A glutamate on one of the target's helices was the hub of this site, with a phenylalanine and arginines from the antibody's VL domain gathered around it. The target was a bacterial GST N-terminal domain-containing protein, and the binder was an antibody Fv. All structures and binding changes described here were computer predictions, not laboratory measurements.

Target sequence: MLELYANAGCPYCQKVLKKLSELQIDFIWRSHDFMAGEKSWGFKIGGKTQVPLLLDQQKGVVMYESDSILEYLDEKYS

Starting antibody: VH: EVQLVESGGGLVQPGGSLRLSCAASGYSIIYDYINWVRQAPGKGLEWVGRIEPASGSTQYSGKFKGRFTISADTSKNTAYLQMNSLRAEDTAVYYCARGDSLGGKEGDVWGQGTLVTVSS VL: DIQMTQSPSSLSASVGDRVTITCRSSQSLKGEFGRIRLEWYQQKPGKAPKLLIYKASSLESGVPSRFSGSGSGTDFTLTISSLQPEDFATYYCFQNRETPYTFGQGTKVEIK

Co-folded model of the target and the binder:
């Protein structure tokens, strides 16, 4: 199961959400807590306070950057 | 219907400045990139640079050495190409093109182009 | 910077011919996850370019199936399986693997 650490108001997160929908991938939306800073689970997992963050535990992938995430999803899950 | 329309081209003397506009309709520019591409008369296509309007992030061909600046006004759904210190070699038709992030395409929609002539 | 070299620079052909245009990049156009970052554009005189092929081999919506793209790494081909009157144009390859993005010099396809 893919997990996306994200915020609904972030255009980069919205692009990733649109891609996941196009590919019909079920995933876990992990709401990012901007107030938690380095205490957030996104930071503990990825090392930055940045969204979107994609976690693919089955493939052992943790990645930032919406363009990279979009390419990854297209090439590995299409 | 998704459209891009360039404007602001014209005749300018060497050393002059000109600002081109790329007005988008039918979609919001915050979701994609805008590329600027030019074509000198009888010559091939040349990438000038791009902007990601959501962040304001830009990339340029080094050929222009800071003479050109790309910007965007998301409230007007418009990208701009500011050209300074113009030279005769900058005479070209200037196009804007949408870079579709979802498909990984750099020019799925193009404007009609606007002509810039740099002549003494 | 990635240089893009097209061959031939021009060609003459008849309607119905199979036309092949090649493009060579100075570096691999393969992205981090395997996406081939190569596009083909068609341009007719006085008109804006039109996207034909993206990701080396994916056909853009509305483009006739007689157009196809192939290749990987550094060597790429655009093929028109049966040339039509509307296909006489200049064709460009384009890389979006890394900035500055670059076009090939173009291949003009002319009527014989």
């Amino acid at each position: 199961m893919l997990e996306l650490y994200a915020n609904a108001g972030c255009p980069y997160c919205q692009k990733v959400l649109k891609k996941l929908s196009e590919l019909q991938i079920d995933f876990i939306w992990r709401s990012h807590d901007f107030m938690a800073g380095e205490k957030s689970w996104g930071f503990k997992i990825g090392g930055k306070t940045q969204v979107p963050l994609l976690l693919d535990q089955q493939k052992g992938v943790v990645m930032y950057e919406s363009d990279s995430i979009l390419e990854y999803l297209d090439e590995k899950y299409s | 219907e998704v459209q891009l329309v360039e404007s602001g081209g014209g005749l300018v003397q060497p050393g002059g400045s000109l600002r081109l506009s790329c007005a988008a309709s039918g979609y919001s520019i915050i979701y994609d990139y805008i590329n600027w591409v030019r074509q000198a008369p009888g010559k091939g296509l040349e990438w000038v640079g791009r902007i990601e309007p959501a962040s304001g992030s830009t990339q340029y061909s080094g050929k222009f050495k800071g003479r050109f600046t790309i910007s965007a006004d998301t409230s007007k759904n418009t990208a701009y190409l500011q050209m300074n210190s113009l030279r005769a070699e900058d005479t070209a038709v200037y196009y804007c093109a949408r870079g579709d992030s979802l498909g990984g395409k750099e020019g799925d929609v193009w404007g009609q182009g606007t002509l810039v002539t740099v002549s003494s | 910077d990635i240089q893009m070299t097209q061959s031939p620079s021009s060609l003459s052909a008849s309607v119905g011919d199979r036309v092949t245009i090649t493009c060579r990049s100075s570096q691999s156009l393969k992205g981090e996850f395997g996406r081939i970052r190569l596009e083909w554009y068609q341009q007719k005189p006085g008109k804006a370019p039109k996207l034909l092929i993206y990701k080396a081999s994916s056909l853009e919506s509305g483009v006739p199936s007689r157009f196809s793209g192939s290749g990987s790494g550094t060597d790429f081909t655009l093929t028109i399986s049966s040339l039509q009157p509307e296909d006489f144009a200049t064709y460009y390859c384009f890389q979006n693997r890394e900035t500055p993005y670059t076009f090939g010099q173009g291949t003009k396809v002319e009527i014989k």

Numbering runs sequentially along each chain, and antibody residues are marked VH or VL. In the starting design, the first current lead, VL faced an acidic stretch made of target Glu71, Asp74 and Glu75. VH reached target Tyr12, Gln14 and Asp67, and its CDR-H3 loop lay against Lys15, Lys18 and Lys19.

The first variant was VH Y33D + VH S101K + VL G31F. VH Tyr33 had packed against and hydrogen-bonded to target Asp67, VH Ser101 had hydrogen-bonded to Lys15, and VL Gly31 had grazed Glu71. The predicted verdict was a severely impaired binder. No reliable pose emerged. Placing aspartate near Asp67 and lysine near Lys15 may have caused repulsion, but no swap could be blamed individually.

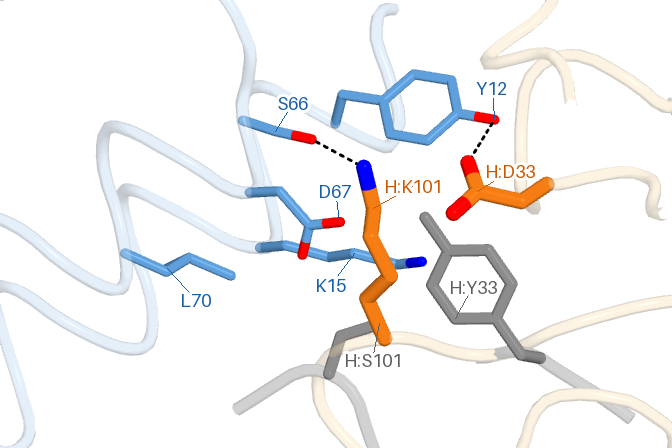
VH S101K and VH Y33D near target Tyr12, Lys15 and Asp67, with old side chains gray, new ones orange and target residues blue. Dashes in these pictures mark polar contacts in a single prediction; only those that persist from model to model count as bonds in the text.

VH S101N changed only the CDR-H3 serine that bonded to target Lys15. With it in place, predicted binding fell steeply. The antibody had no dependable placement. Asparagine can also form hydrogen bonds, so its extra bulk or different geometry was the likelier problem.

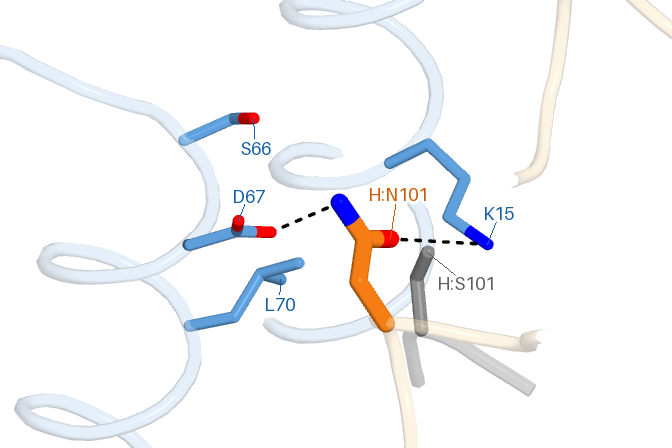
VH S101N beside target Lys15, Asp67 and Leu70.

VL F33Y + G34E altered CDR-L1. VL Phe33 had rested against target Met63, Ser68, Glu71 and Tyr72, with a backbone hydrogen bond to Glu71, while VL Gly34 had brushed Glu71 and Glu75. In silico, the pair lowered affinity greatly. The complex could not be modelled with confidence. An added acid beside target glutamates was a plausible cause, although the tyrosine hydroxyl or the loss of glycine's flexibility could also have mattered.

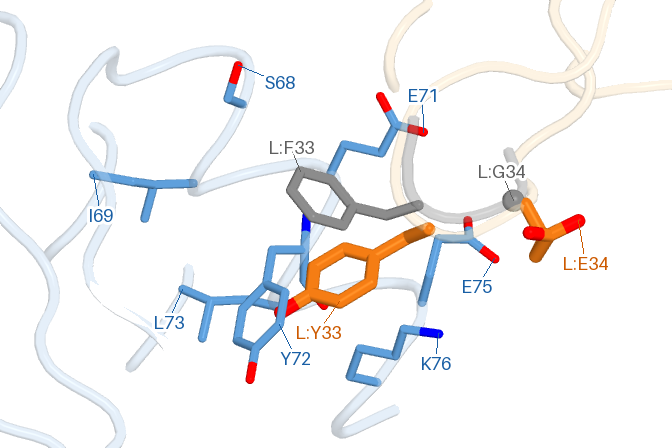
VL F33Y + G34E overlaid on the earlier pose, near target Glu71, Tyr72 and Glu75.

VH S101W put the largest side chain in place of the serine bonded to target Lys15. The computed verdict was a much weaker binder. It yielded no trustworthy pose. Taken with asparagine, tryptophan suggested that this position had little spare room.

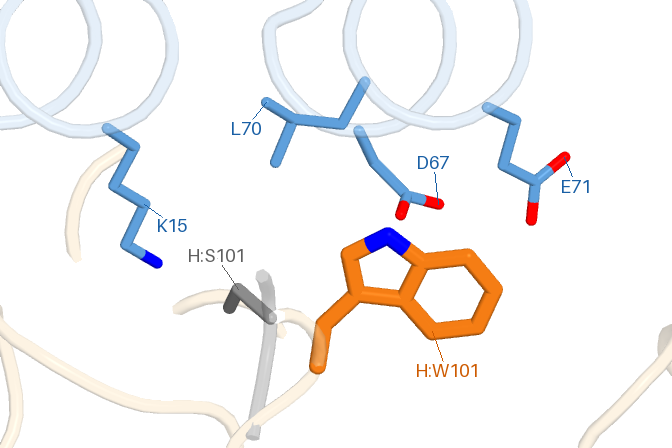
VH S101W among target Lys15, Asp67, Leu70 and Glu71.

VH Y31S removed a CDR-H1 tyrosine that had hydrogen-bonded to target Gln14. With serine in place, predicted binding stayed about level, and the swap was not kept. VH Ser31 bonded to Lys15 through its backbone, and VH Glu52 no longer sat close to the like charge of target Asp67. The bond to Gln14 was apparently dispensable, or these changes offset its loss.

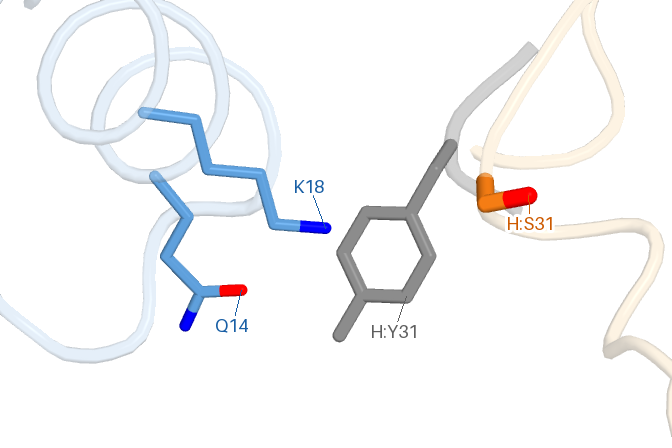
VH Y31S beside target Gln14 and Lys18.

VL R35L replaced an arginine that had formed salt bridges with target Asp74 and Glu75, packed against Glu71 and Glu75, and bonded to Glu71 through its backbone. In silico, the swap cut affinity sharply. No convincing complex was found. Leucine could mimic part of arginine's hydrocarbon stem, but offered the acids no complementary charge.

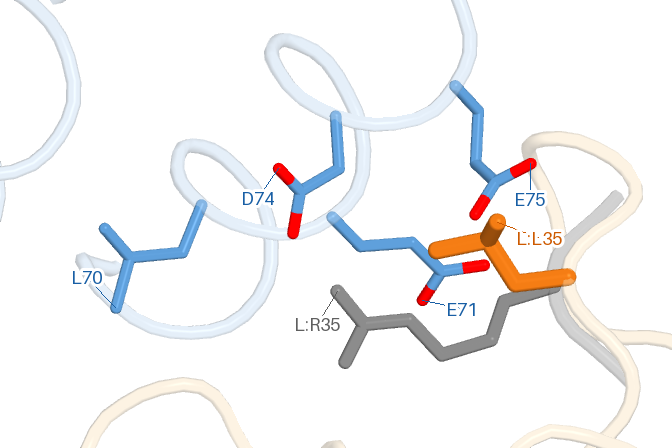
VL R35L overlaid on the earlier pose, with target Glu71, Asp74 and Glu75.

VL R35N exchanged the same salt-bridging arginine for a neutral, polar residue. The predicted verdict was a badly impaired binder. Its position on the target was uncertain. Polarity alone seemed insufficient, since asparagine lacks both the reach and the charge of arginine.

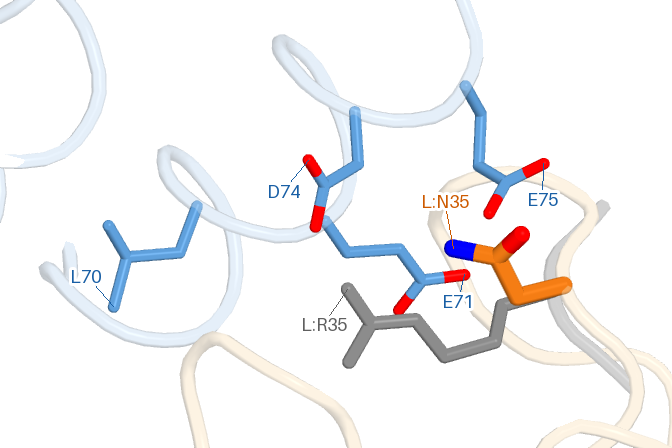
VL R35N superimposed on the earlier pose, facing target Glu71, Asp74 and Glu75.

VL R35E reversed the charge facing target Asp74 and Glu75. With glutamate in place, modelled binding dropped heavily. Again there was no reliable pose. Repulsion was likely, but neutral replacements had also fared poorly, so losing the arginine was probably damaging enough.

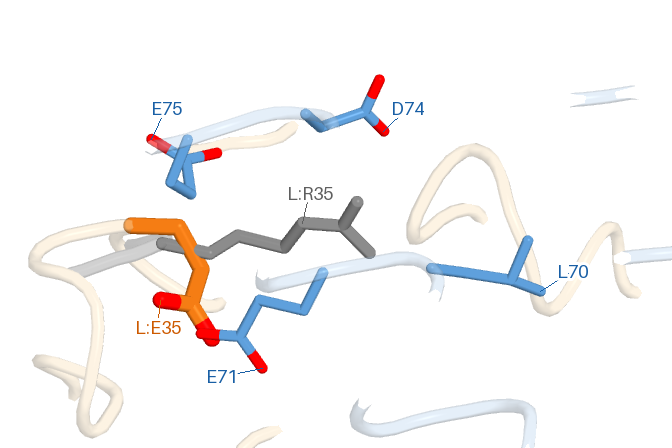
VL R35E laid onto the earlier pose, near target Glu71, Asp74 and Glu75.

VH L102R changed a CDR-H3 leucine that had packed against target Lys15, Lys18, Lys19 and Leu70, with a backbone hydrogen bond to Lys19. In silico, affinity was far lower. The variant did not settle into a credible pose. Lysines have long hydrocarbon stems and charged tips, so leucine could plausibly nestle among the stems, whereas arginine brought positive charge to an already positive patch.

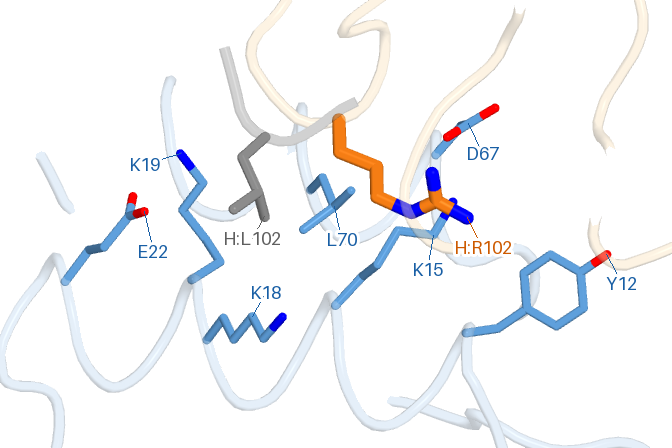
VH L102R overlaid on the earlier pose, among target Lys15, Lys18, Lys19 and Leu70.

VL F33K replaced the ring lying against target Met63, Ser68, Glu71 and Tyr72. The computed verdict was a greatly weakened binder. No pose could be trusted. Despite the nearby acids, this spot seemed to need a broad nonpolar surface more than a positive charge.

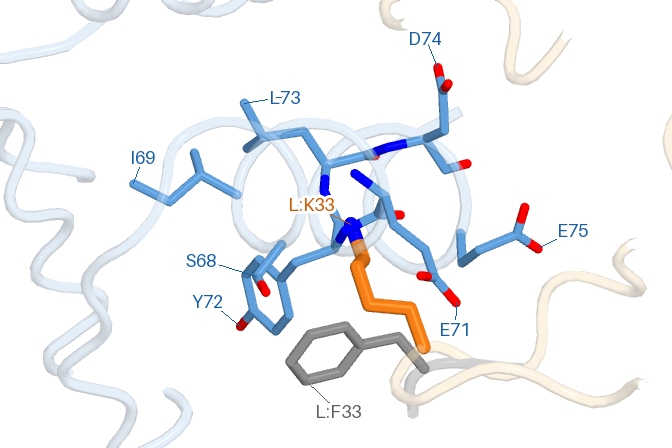
VL F33K superimposed on the earlier pose, near target Ser68, Glu71 and Tyr72.

VH S28D + A54Y changed residues at the margin: VH Ser28 had made no steady target contact, and VH Ala54 had only skimmed target Tyr12. With both in place, predicted binding rose, and this variant became the current lead.

VH Tyr54 packed against target Pro11 and Tyr12, while VH Asp28 stayed out of steady contact. Backbone hydrogen bonds appeared from VH Tyr31 to Lys15 and from VL Gly34 to Glu71, and VH Tyr33 stopped packing on Asp67. Aromatic rings pack well against proline and tyrosine, making A54Y the likelier contributor, though it was not tested alone.

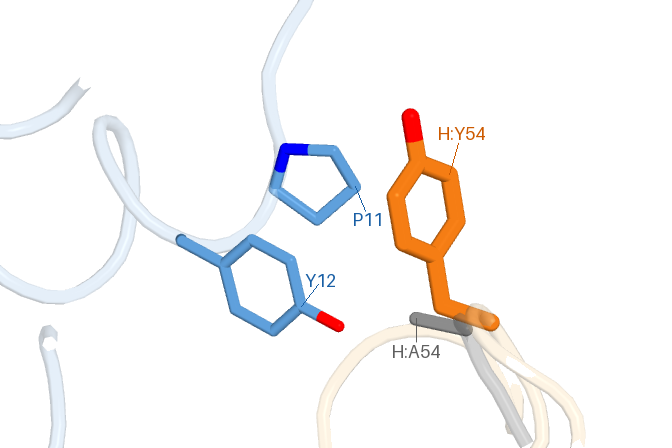
VH A54Y beside target Pro11 and Tyr12.

VH S101G + L102I was built on that lead, where the serine bonded to target Lys15 and the leucine packed against Lys15, Lys18 and Lys19. In silico, affinity hardly changed, and the pair was not carried forward.

VH Ile102 kept the lysine packing without the backbone bond to Lys19, and VH Gly101 merely brushed Leu70. VL Lys55 gained a salt bridge to Asp74, while VH Tyr31 lost its bond to Lys15 and VL Phe33 its packing on Glu75. Tolerance of glycine suggested that small size mattered more at VH 101 than the hydroxyl did.

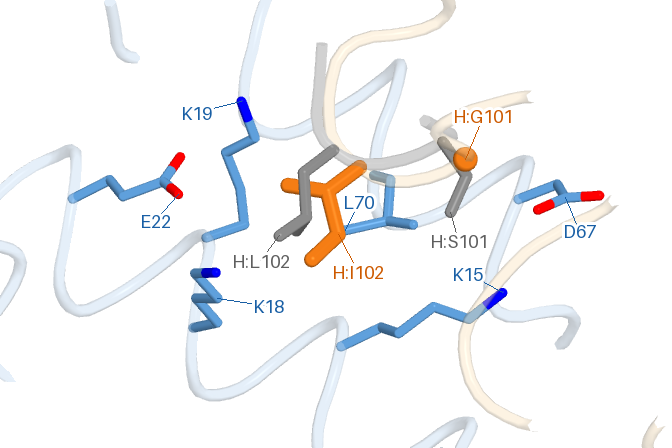
VH S101G + L102I near target Lys15, Lys18, Lys19 and Leu70.

In VH D32F + VH Y33T + VL R35F, the outgoing aspartate had lightly touched target Lys15, the tyrosine had bonded to Asp67, and the arginine had bridged Asp74 and Glu75. The predicted verdict was a far poorer binder. No dependable complex formed in the model. Judging by the earlier single swaps, removing VL Arg35 could have explained this, leaving the effect of the VH changes unknown.

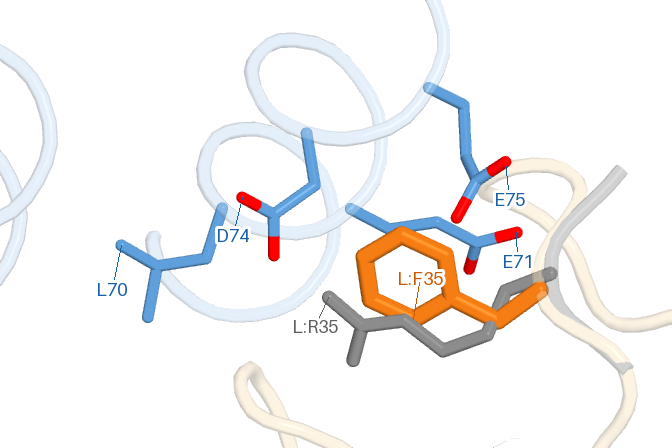
VL R35F laid onto the earlier pose, with target Glu71, Asp74 and Glu75.

VH G99E changed a CDR-H3 glycine with no steady target contact. With glutamate in place, predicted binding rose, and the variant became the current lead. VH Glu99 made no steady contact either. VH Tyr33 lost its hydrogen bond to target Asp67, and VL Gly34 and Arg35 lost their backbone bonds to Glu71. The contacts did not explain the gain, and an effect on loop shape was only a possibility.

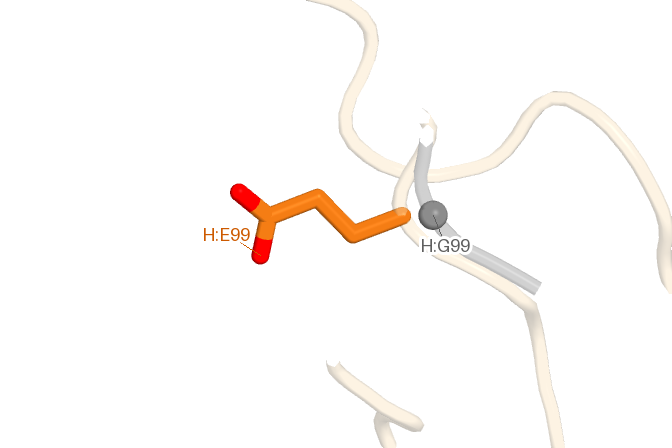
Close-up of VH G99E, with no target residue near enough to be drawn.

VH Y31F + VH E52D + VL G31S was made on this lead. VH Tyr31 had packed against target Pro11 and Gln14 and bonded to Gln14 and Lys15. VH Glu52 had packed on and bonded to Tyr12 while lying near Asp67, and VL Gly31 had grazed Glu71. In silico, the swaps raised affinity, and the variant became the current lead.

VH Phe31 retained the packing and the backbone bond to Lys15, giving up the bond to Gln14. The shorter VH Asp52 held on to Tyr12 without crowding Asp67, and VL Ser31 hydrogen-bonded to Glu71. VL Arg35 regained its backbone bond to Glu71, and VH Leu102 traded packing on Lys15 for Glu22. Reduced repulsion and the added hydrogen bonds may all have helped, but their shares could not be separated.

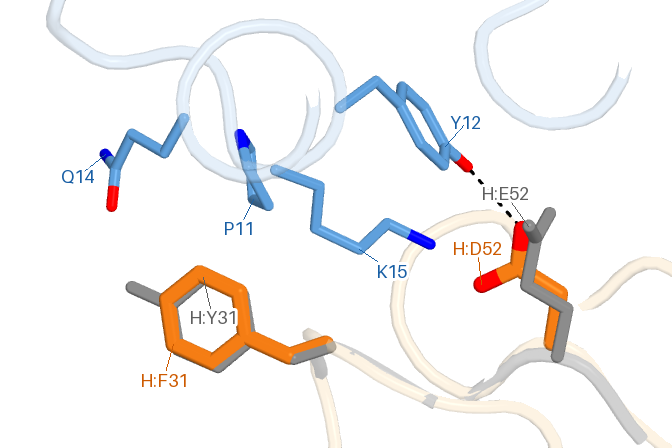
VH Y31F + E52D near target Pro11, Tyr12, Gln14 and Lys15.

This variant was the best overall, carrying VH S28D + Y31F + E52D + A54Y + G99E and VL G31S. Its predicted binding was far better than that of the starting design, although the modelled interface was only moderately confident.

Final antibody: VH: EVQLVESGGGLVQPGGSLRLSCAASGYDIIFDYINWVRQAPGKGLEWVGRIDPYSGSTQYSGKFKGRFTISADTSKNTAYLQMNSLRAEDTAVYYCAREDSLGGKEGDVWGQGTLVTVSS VL: DIQMTQSPSSLSASVGDRVTITCRSSQSLKSEFGRIRLEWYQQKPGKAPKLLIYKASSLESGVPSRFSGSGSGTDFTLTISSLQPEDFATYYCFQNRETPYTFGQGTKVEIK

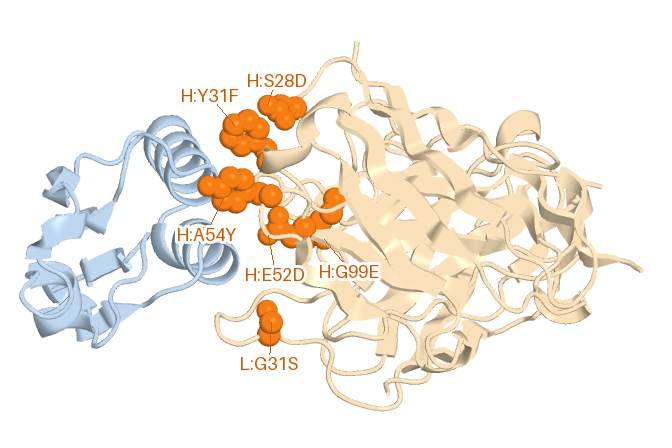
The whole final complex, with the target pale blue, the antibody pale orange and side chains that differ from the start as orange spheres.

The predictions favored a binder that met target Glu71, Asp74 and Glu75 with positive charge, above all arginine at VL 35, accompanied by VL Arg37 and Lys55. They favored phenylalanine at VL 33 against Met63 and Tyr72, a small residue at VH 101, and leucine or isoleucine at VH 102 along the lysine stems. Glutamate at VH 99 helped for unclear reasons. With less certainty, because the swaps came in groups, they favored aromatic rings at VH 31 and 54 around Pro11 and Tyr12, aspartate at VH 52, and serine at VL 31. The changes to avoid were loss of VL Arg35, lysine in place of VL Phe33, extra bulk at VH 101, and positive charge among the target's lysines.